The target is a DUF192 domain-containing protein from a Candidatus Woesearchaeota archaeon.

Target sequence: MITNETKSKVLAKDVIICDNVWLSMRGLMFRKELQKGQALLIDLHKDRSAGIHMFFVNFPIDVIWLNSEKLVVESIEDVKPFTLKDPKKFARYILELPKGTLKQKPVSFGDRFTFGLR

Starting nanobody, numbered sequentially along the chain: EVQLVESGGGQVETGGSLRLSCQASGSLSRIFPVAWFRQRPGKEREFVATILVPLGLTTYGSSVKGRFTISRDNAKSTVYLQMNSLKPEDTAVYYCYALRGFLSSWGQGTQVTVSS

The two are predicted to dock like this:
């Protein structure tokens, strides 16, 4: 379960965790569109460059970048298929959510998130 | 960081062919993915083709599918774009893109001009 503690909002209950090189590189490639309450979480294991690509992902998403303290450093709504996004700041976690999540549940720089990393 | 150098651009008549090259610093096996984008005059940069080097999977933009082929030569650390049946609307600056360790790298671009 992924929660914005700062705003007391649950963003996802069904989470796909990518915590190794293979899962993180694959990301959402070749998956069906994320449904409401679903998310993909990439753990890069330290604050670093956290660029994303949307190749072989056939649906738009919302993206949140979090640092090692699980604080929001950047977010983007409506990232389209076959596009690329590079955050301006280093991040450890990349949270990929259904398009529209951030419109309904906005986040601010520095919001604190909680989630399990199993 | 990956250094990318494009080459192979030039002027060609409608119906002609060109082969673009994108040479990467270091091994292609550590780069995921490699892609070509292009920027036509007065337009935004658009996706052309990509290859997932470890898997060898490719996909293409709809306007070039069937005419362009992306491929690789791991020994030369190079990705190619074979462009056949060229049309005036293919006139653009073509850019190579690579992602290594979640760090994006772009080449400087190579001009392709297709004359009527």
């Amino acid at each position: 379960m992924i929660t914005n503690e700062t705003k007391s909002k649950v963003l996802a209950k069904d989470v796909i965790i990518c915590d190794n090189v293979w899962l993180s590189m694959r990301g959402l490639m070749f998956r069906k569109e994320l449904q409401k309450g679903q998310a993909l979480l990439i753990d890069l294991h330290k604050d670093r460059s956290a660029g994303i690509h949307m190749f072989f992902v056939n649906f738009p998403i919302d993206v949140i970048w979090l640092n090692s303290e699980k604080l929001v450093v950047e977010s983007i709504e409506d990232v389209k298929p076959f596009t690329l996004k590079d955050p301006k700041k280093f991040a450890r976690y990349i949270l990929e959510l259904p398009k529209g999540t951030l419109k309904q549940k906005p986040v601010s720089f520095g919001d604190r998130f909680t989630f399990g990393l199993r | 960081e990956v250094q990318l150098v494009e080459s192979g651009g030039g002027q060609v008549e409608t119906g002609g062919s060109l082969r673009l090259s994108c040479q990467a610093s270091g091994s292609l096996s550590r780069i995921f993915p490699v892609a070509w984008f292009r920027q036509r005059p007065g337009k935004e940069r658009e996706f052309v083709a990509t290859i997932l080097v470890p898997l060898g999977l490719t996909t293409y933009g709809s306007s070039v599918k069937g005419r362009f082929t992306i491929s690789r030569d791991n020994a030369k650390s190079t990705v190619y774009l074979q462009m056949n049946s060229l049309k005036p609307e293919d006139t653009a600056v073509y850019y190579c893109y690579a992602l290594r360790g979640f760090l994006s790298s772009w080449g400087q671009g190579t001009q392709v001009t297709v004359s009527s």

All structures and outcomes here are predictions from a structural model, plausible but untested by experiment.

Is it correct to say that A35Y outperforms the starting nanobody in binding the target? No, it is predicted to underperform. The binder's A35, in CDR1, rests against the target's F55, and with tyrosine there the model finds no convincing way to dock the nanobody. Probably a methyl group fits this space and a whole ring does not. The starting design remains the incumbent, the best so far, on which the next edit is made.

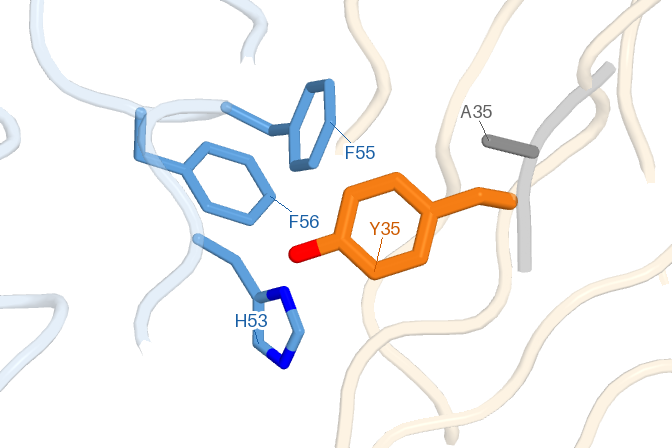
A35Y, with the old side chain in gray, the new one in orange and the target's H53, F55 and F56 in blue. Dashes in these pictures mark polar contacts in a single prediction; the text follows the consensus of the predictions, so the two can differ.

What happens to binding in the F102V variant? It is predicted to go down. In CDR3, F102 lies against the target's S24, L44 and A50, while its backbone hydrogen-bonds to that of target G51. The valine variant has no reliable pose, perhaps because so short a side chain cannot cover the surface the ring does. F102 stays.

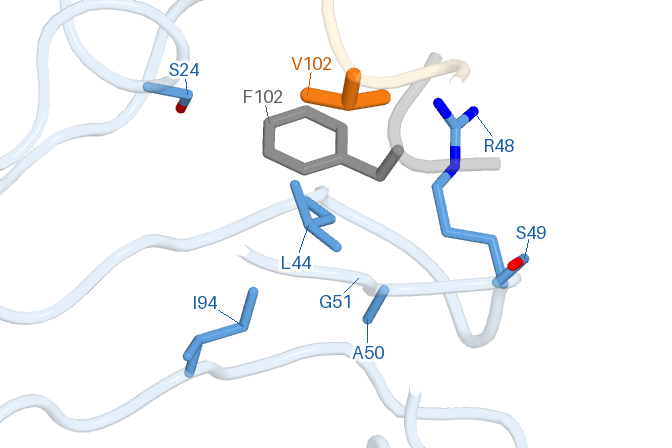
F102V among the target's S24, L44, S49, A50 and G51.

Is binding lost with L52I? No, the model predicts a gain. In CDR2, L52 touches the target's M29, F30 and F56. Isoleucine keeps M29 and F56 but loses F30, and the binder's F32 also parts from target M29. Those losses do not explain the improvement, though the different branching may fit this hydrophobic patch better in this particular design. L52I is carried forward.

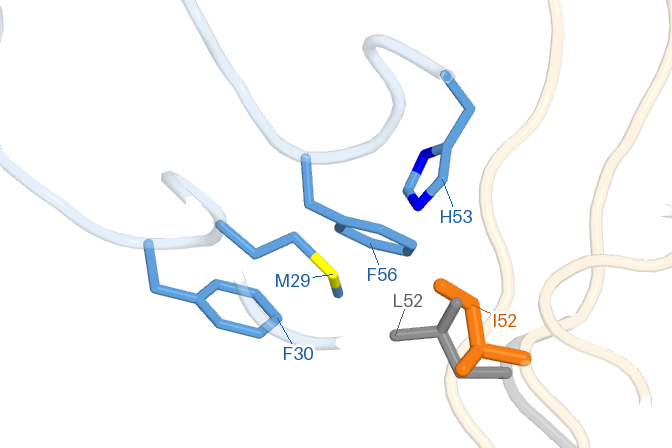
L52I beside the target's M29, F30, H53 and F56.

Does P33L/L57I/F102Y/S104K give this binder better affinity than the incumbent has? Yes, better predicted affinity. In CDR1, L33 keeps proline's contact with target F55 but not H53, and in CDR2, I57 keeps target F56 but not F30. Y102 stays on the target's L44, trading S24, A50 and the hydrogen bonds to S49, A50 and G51 for contact with V21 and R48. Further along CDR3, S104's hydrogen bond to target D86 becomes a salt bridge from K104, which also hydrogen-bonds to target S49.

Elsewhere, the binder's F32, T50 and I52 pick up the target's M29, F56 and F30 respectively, while its L99 and L103 let go of target G51 and S49. Pairing a positive lysine with a negative aspartate plausibly helps, but this step cannot assign credit to any one edit. All four join the incumbent.

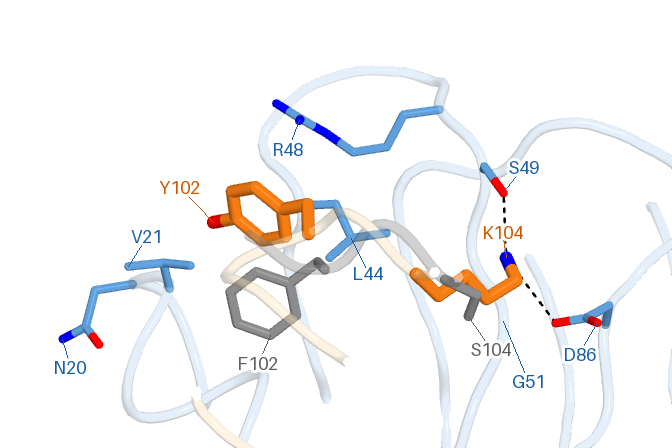
F102Y and S104K with the target's V21, L44, R48, S49 and D86, the old binder laid onto the new pose.

Would ordering L33F/R100K/G101S/Y102G give me a better binder than I have now? No, it is expected to be far worse, and the model cannot place it with any confidence. Glycine removes the ring that lies against the target's V21, L44 and R48, while phenylalanine adds bulk beside target F55. In CDR3, R100 and G101 only graze the target, though losing glycine at 101 could reshape the loop. Any of these may contribute, and none is kept.

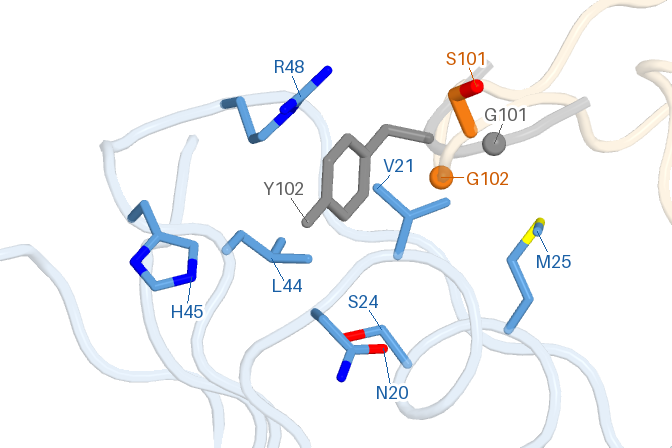
Y102G and G101S near the target's V21, M25, L44 and R48.

How does R30S stack up against the incumbent on binding? Roughly level, as modelled. Neither arginine nor serine makes a lasting contact with the target from this CDR1 position, which is probably why removing a long, charged side chain matters so little. The incumbent keeps R30.

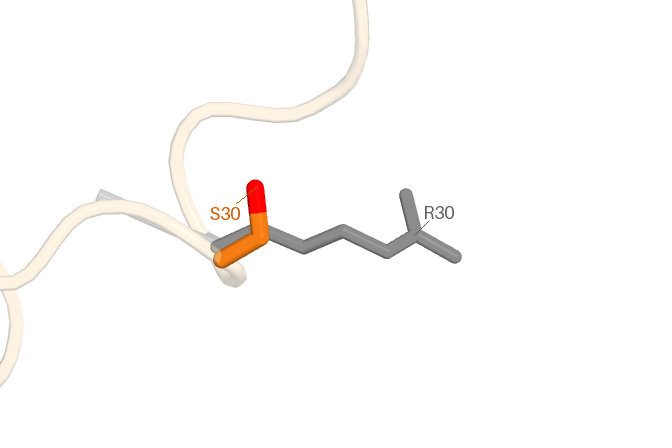
R30S, with no target residue close enough to be drawn.

Is it correct to say that L33I/I57D/G101V/Y102F outperforms the incumbent? No, its predicted binding is far worse, and no dependable pose emerges. Aspartate puts a charge where I57 meets the oily ring of target F56, and valine restricts the backbone at 101. The subtler edits rebranch the side chain on target F55 and remove Y102's hydroxyl. The charge and the stiffer loop are reasonable suspects, but neither is tested alone. The set is dropped.

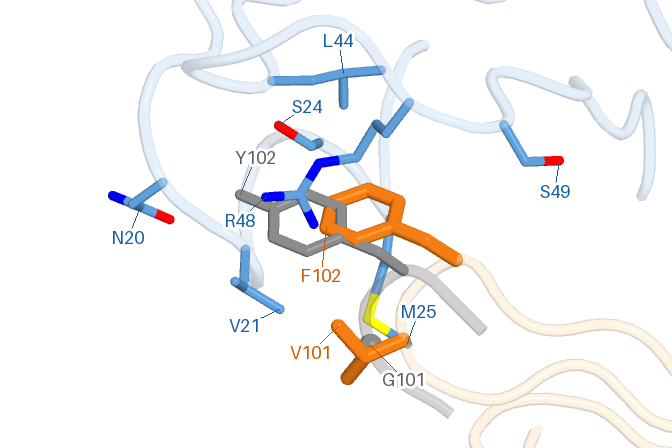
Y102F and G101V near the target's V21, S24, M25, L44 and R48.

What happens to binding with F32L/L33F/I52L/L99V? The prediction is a steep fall. In CDR1, F32 spans the target's W22, M25 and M29, whereas leucine reaches only M25. In CDR3, V99 loses L99's hold on target M25, and the binder's I57 slips off target F56. F33 adds target H53 alongside F55, and L52 keeps the same partners as I52. Thinner hydrophobic cover around M25 may be the cost. The incumbent stands.

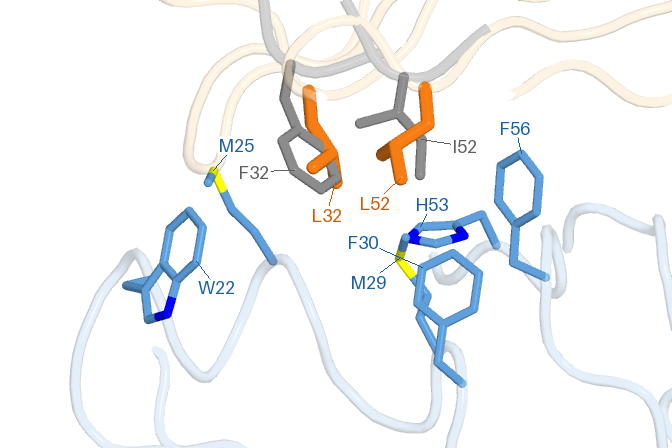
I52L and F32L with the target's W22, M25, M29, F30 and F56.

Is binding lost with I52L alone? No, it is predicted to be preserved. Both side chains touch the target's M29, F30 and F56, so this edit by itself is unlikely to account for the previous step's fall. It also suggests that isoleucine's earlier advantage depends on the rest of the design, which has since changed. I52 stays.

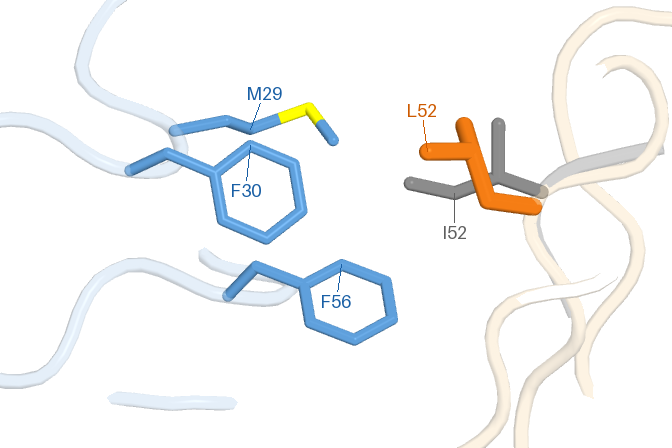
I52L against the target's M29, F30 and F56.

Does F32L/I52R/Y97R/G101S give better affinity than the incumbent has? No, its computed affinity is far poorer, with no trustworthy pose to inspect. I52 sits on the target's M29, F30 and F56, and Y97, in CDR3, on its F55 and L84. Arginines would bring charge to both nonpolar patches, a likely penalty because charged groups prefer water. The smaller side chain at 32 and the lost glycine may add to it. All four edits are discarded.

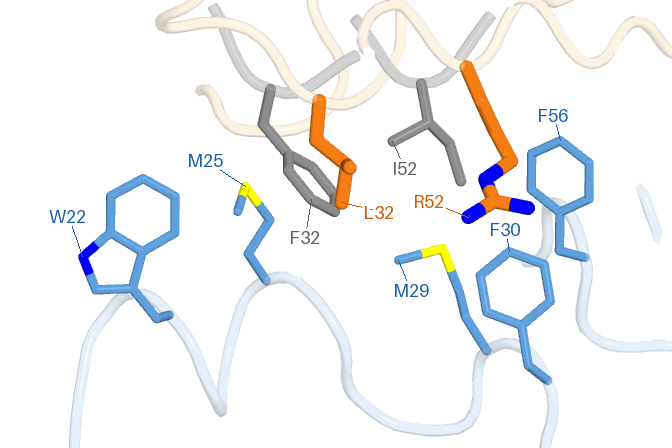
I52R and F32L beside the target's W22, M25, M29, F30 and F56.

Would ordering R100Q give me a better binder? No, the model expects an equivalent one. Arginine and glutamine both merely brush the target's M25, so the positive charge here seems to contribute little. R100 remains.

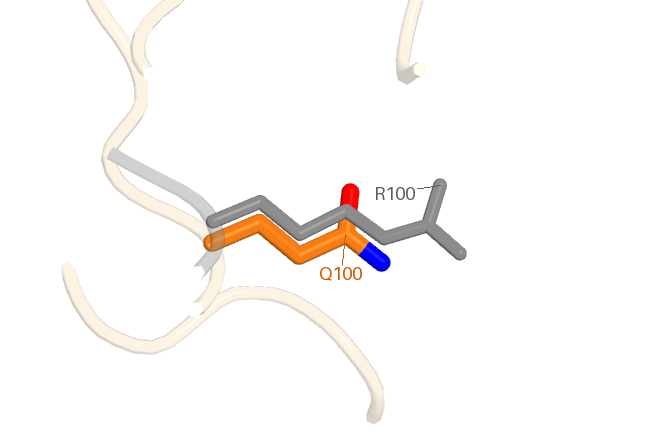
R100Q, with no target residue near enough to appear.

How does L99F stack up against the incumbent? Far behind it in predicted binding. Phenylalanine keeps leucine's contact with target M25 and adds one with H53, so the contacts alone do not explain the drop. The larger, rigid ring may crowd the interface or displace CDR3. Touching more of the target does not guarantee a better fit, and L99 stays.

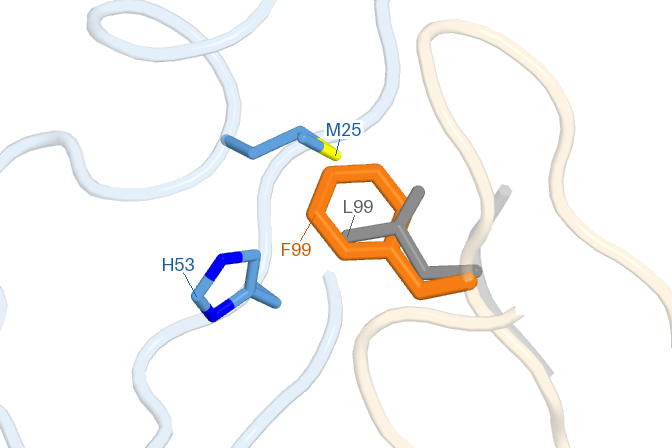
L99F next to the target's M25 and H53.

Is it correct to say that F32L/L33M/T59I/Y102F outperforms the incumbent? No, it is predicted to bind far less well, and its position on the target is uncertain. The edits shrink the side chain on target W22, M25 and M29, put a more flexible one on F55, and strip the hydroxyls from the binder's Y102 and T59, a CDR2 residue that touches target F56 and F82. Each looks mild, and their effects cannot be separated. None is carried forward.

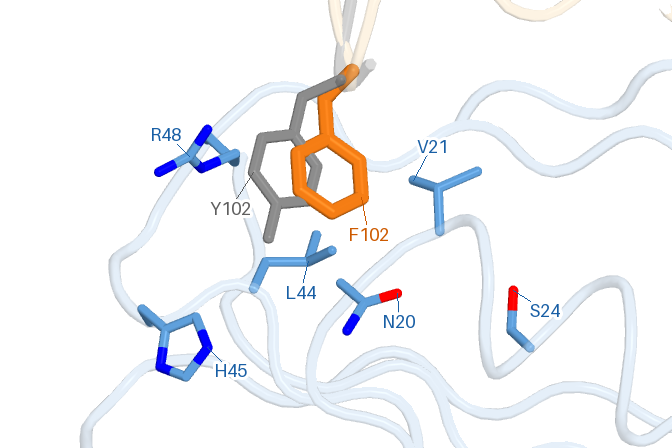
Y102F among the target's V21, S24, L44, H45 and R48.

What happens to binding with F32L/L33V/L99P/R100Y? It drops sharply in the model. L32 holds only target M29, losing W22 and M25, and P99 touches target H53 in place of M25. V33 still meets target F55, and Y100 skims M25 as arginine does. The binder's T50 gains target F82, while its I57 loses F56. Poorer packing around M25 is again a possible cause, as is proline's constraint on CDR3. The incumbent is unchanged.

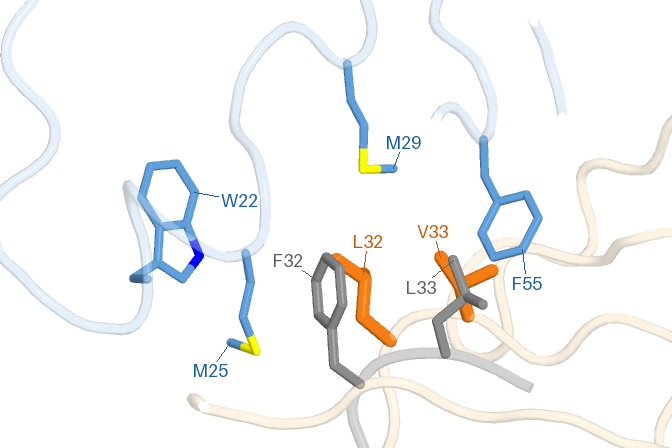
F32L and L33V with the target's W22, M25, M29 and F55.

Is binding lost with L103S? No, it is predicted to improve. Neither the incumbent's leucine nor the new serine keeps a steady hold on the target from this CDR3 position, so contacts offer no explanation. A small polar residue may be more comfortable facing water, or may let the neighbouring Y102 and K104 settle. L103S joins the incumbent.

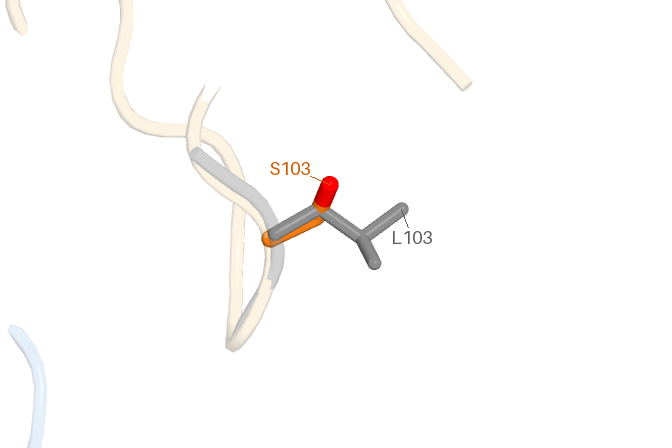
L103S, with no target residue within drawing distance.

Does L33V/L99H/G101P/K104H give better affinity than the incumbent has? No, far poorer predicted affinity. H104 makes a hydrogen bond to target D86 where lysine makes a salt bridge, and H99 trades target M25 for H53. V33 stays on target F55. P101 presses against target V21, but Y102 loses its hydrogen bond to that residue's backbone. A lost charge pair and a stiffer loop could both contribute, and the edits are dropped.

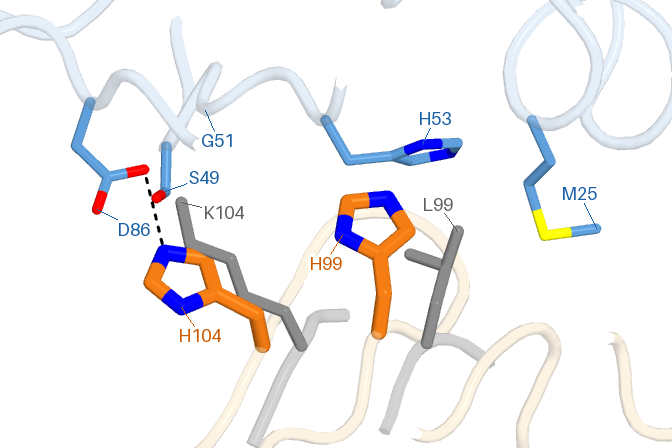
L99H and K104H near the target's M25, S49, H53 and D86.

The best design overall is therefore P33L/L52I/L57I/F102Y/L103S/S104K. It is predicted to bind far better than the starting nanobody, with moderate confidence in the modelled interface.

Final sequence: EVQLVESGGGQVETGGSLRLSCQASGSLSRIFLVAWFRQRPGKEREFVATIIVPLGITTYGSSVKGRFTISRDNAKSTVYLQMNSLKPEDTAVYYCYALRGYSKSWGQGTQVTVSS

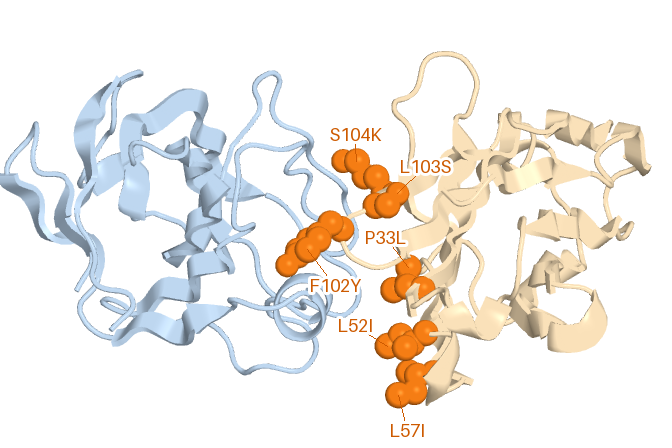
The final complex, with the target in pale blue, the binder in pale orange and the side chains that differ from the start as orange spheres.

What does this target want from a binder? The predictions favor broad, uncharged cover for its hydrophobic surface. The binder's L33, A35, F37, F47, T50 and Y97 surround target F55, and position 35 does better with little alanine than with tyrosine. The binder's F37, Y97 and W106 cover target L84, while its F47 and T59 meet F82. Aliphatic side chains at 52 and 57 suit the target's F30 and F56, with isoleucine or leucine workable at 52. Around target M25, the favored pair is an aromatic F32 and a medium-sized L99.

Further along CDR3, the predictions favor an aromatic ring at 102 against target L44. In the final design this is a tyrosine that also touches the target's V21 and R48 and hydrogen-bonds to the V21 backbone. Beside it belong a small serine at 103 and a lysine at 104 paired with target D86, though the lysine's benefit is never isolated. Binder positions 30 and 100 tolerate the polar replacements tried alone.

The clearest things to avoid are the single edits that fare worse: added rings at 35 and 99, and valine in place of the ring at 102. Charges at 52, 57 or 97, leucine at 32 and replacements for G101 also look unfavorable, but that evidence comes only from combined edits.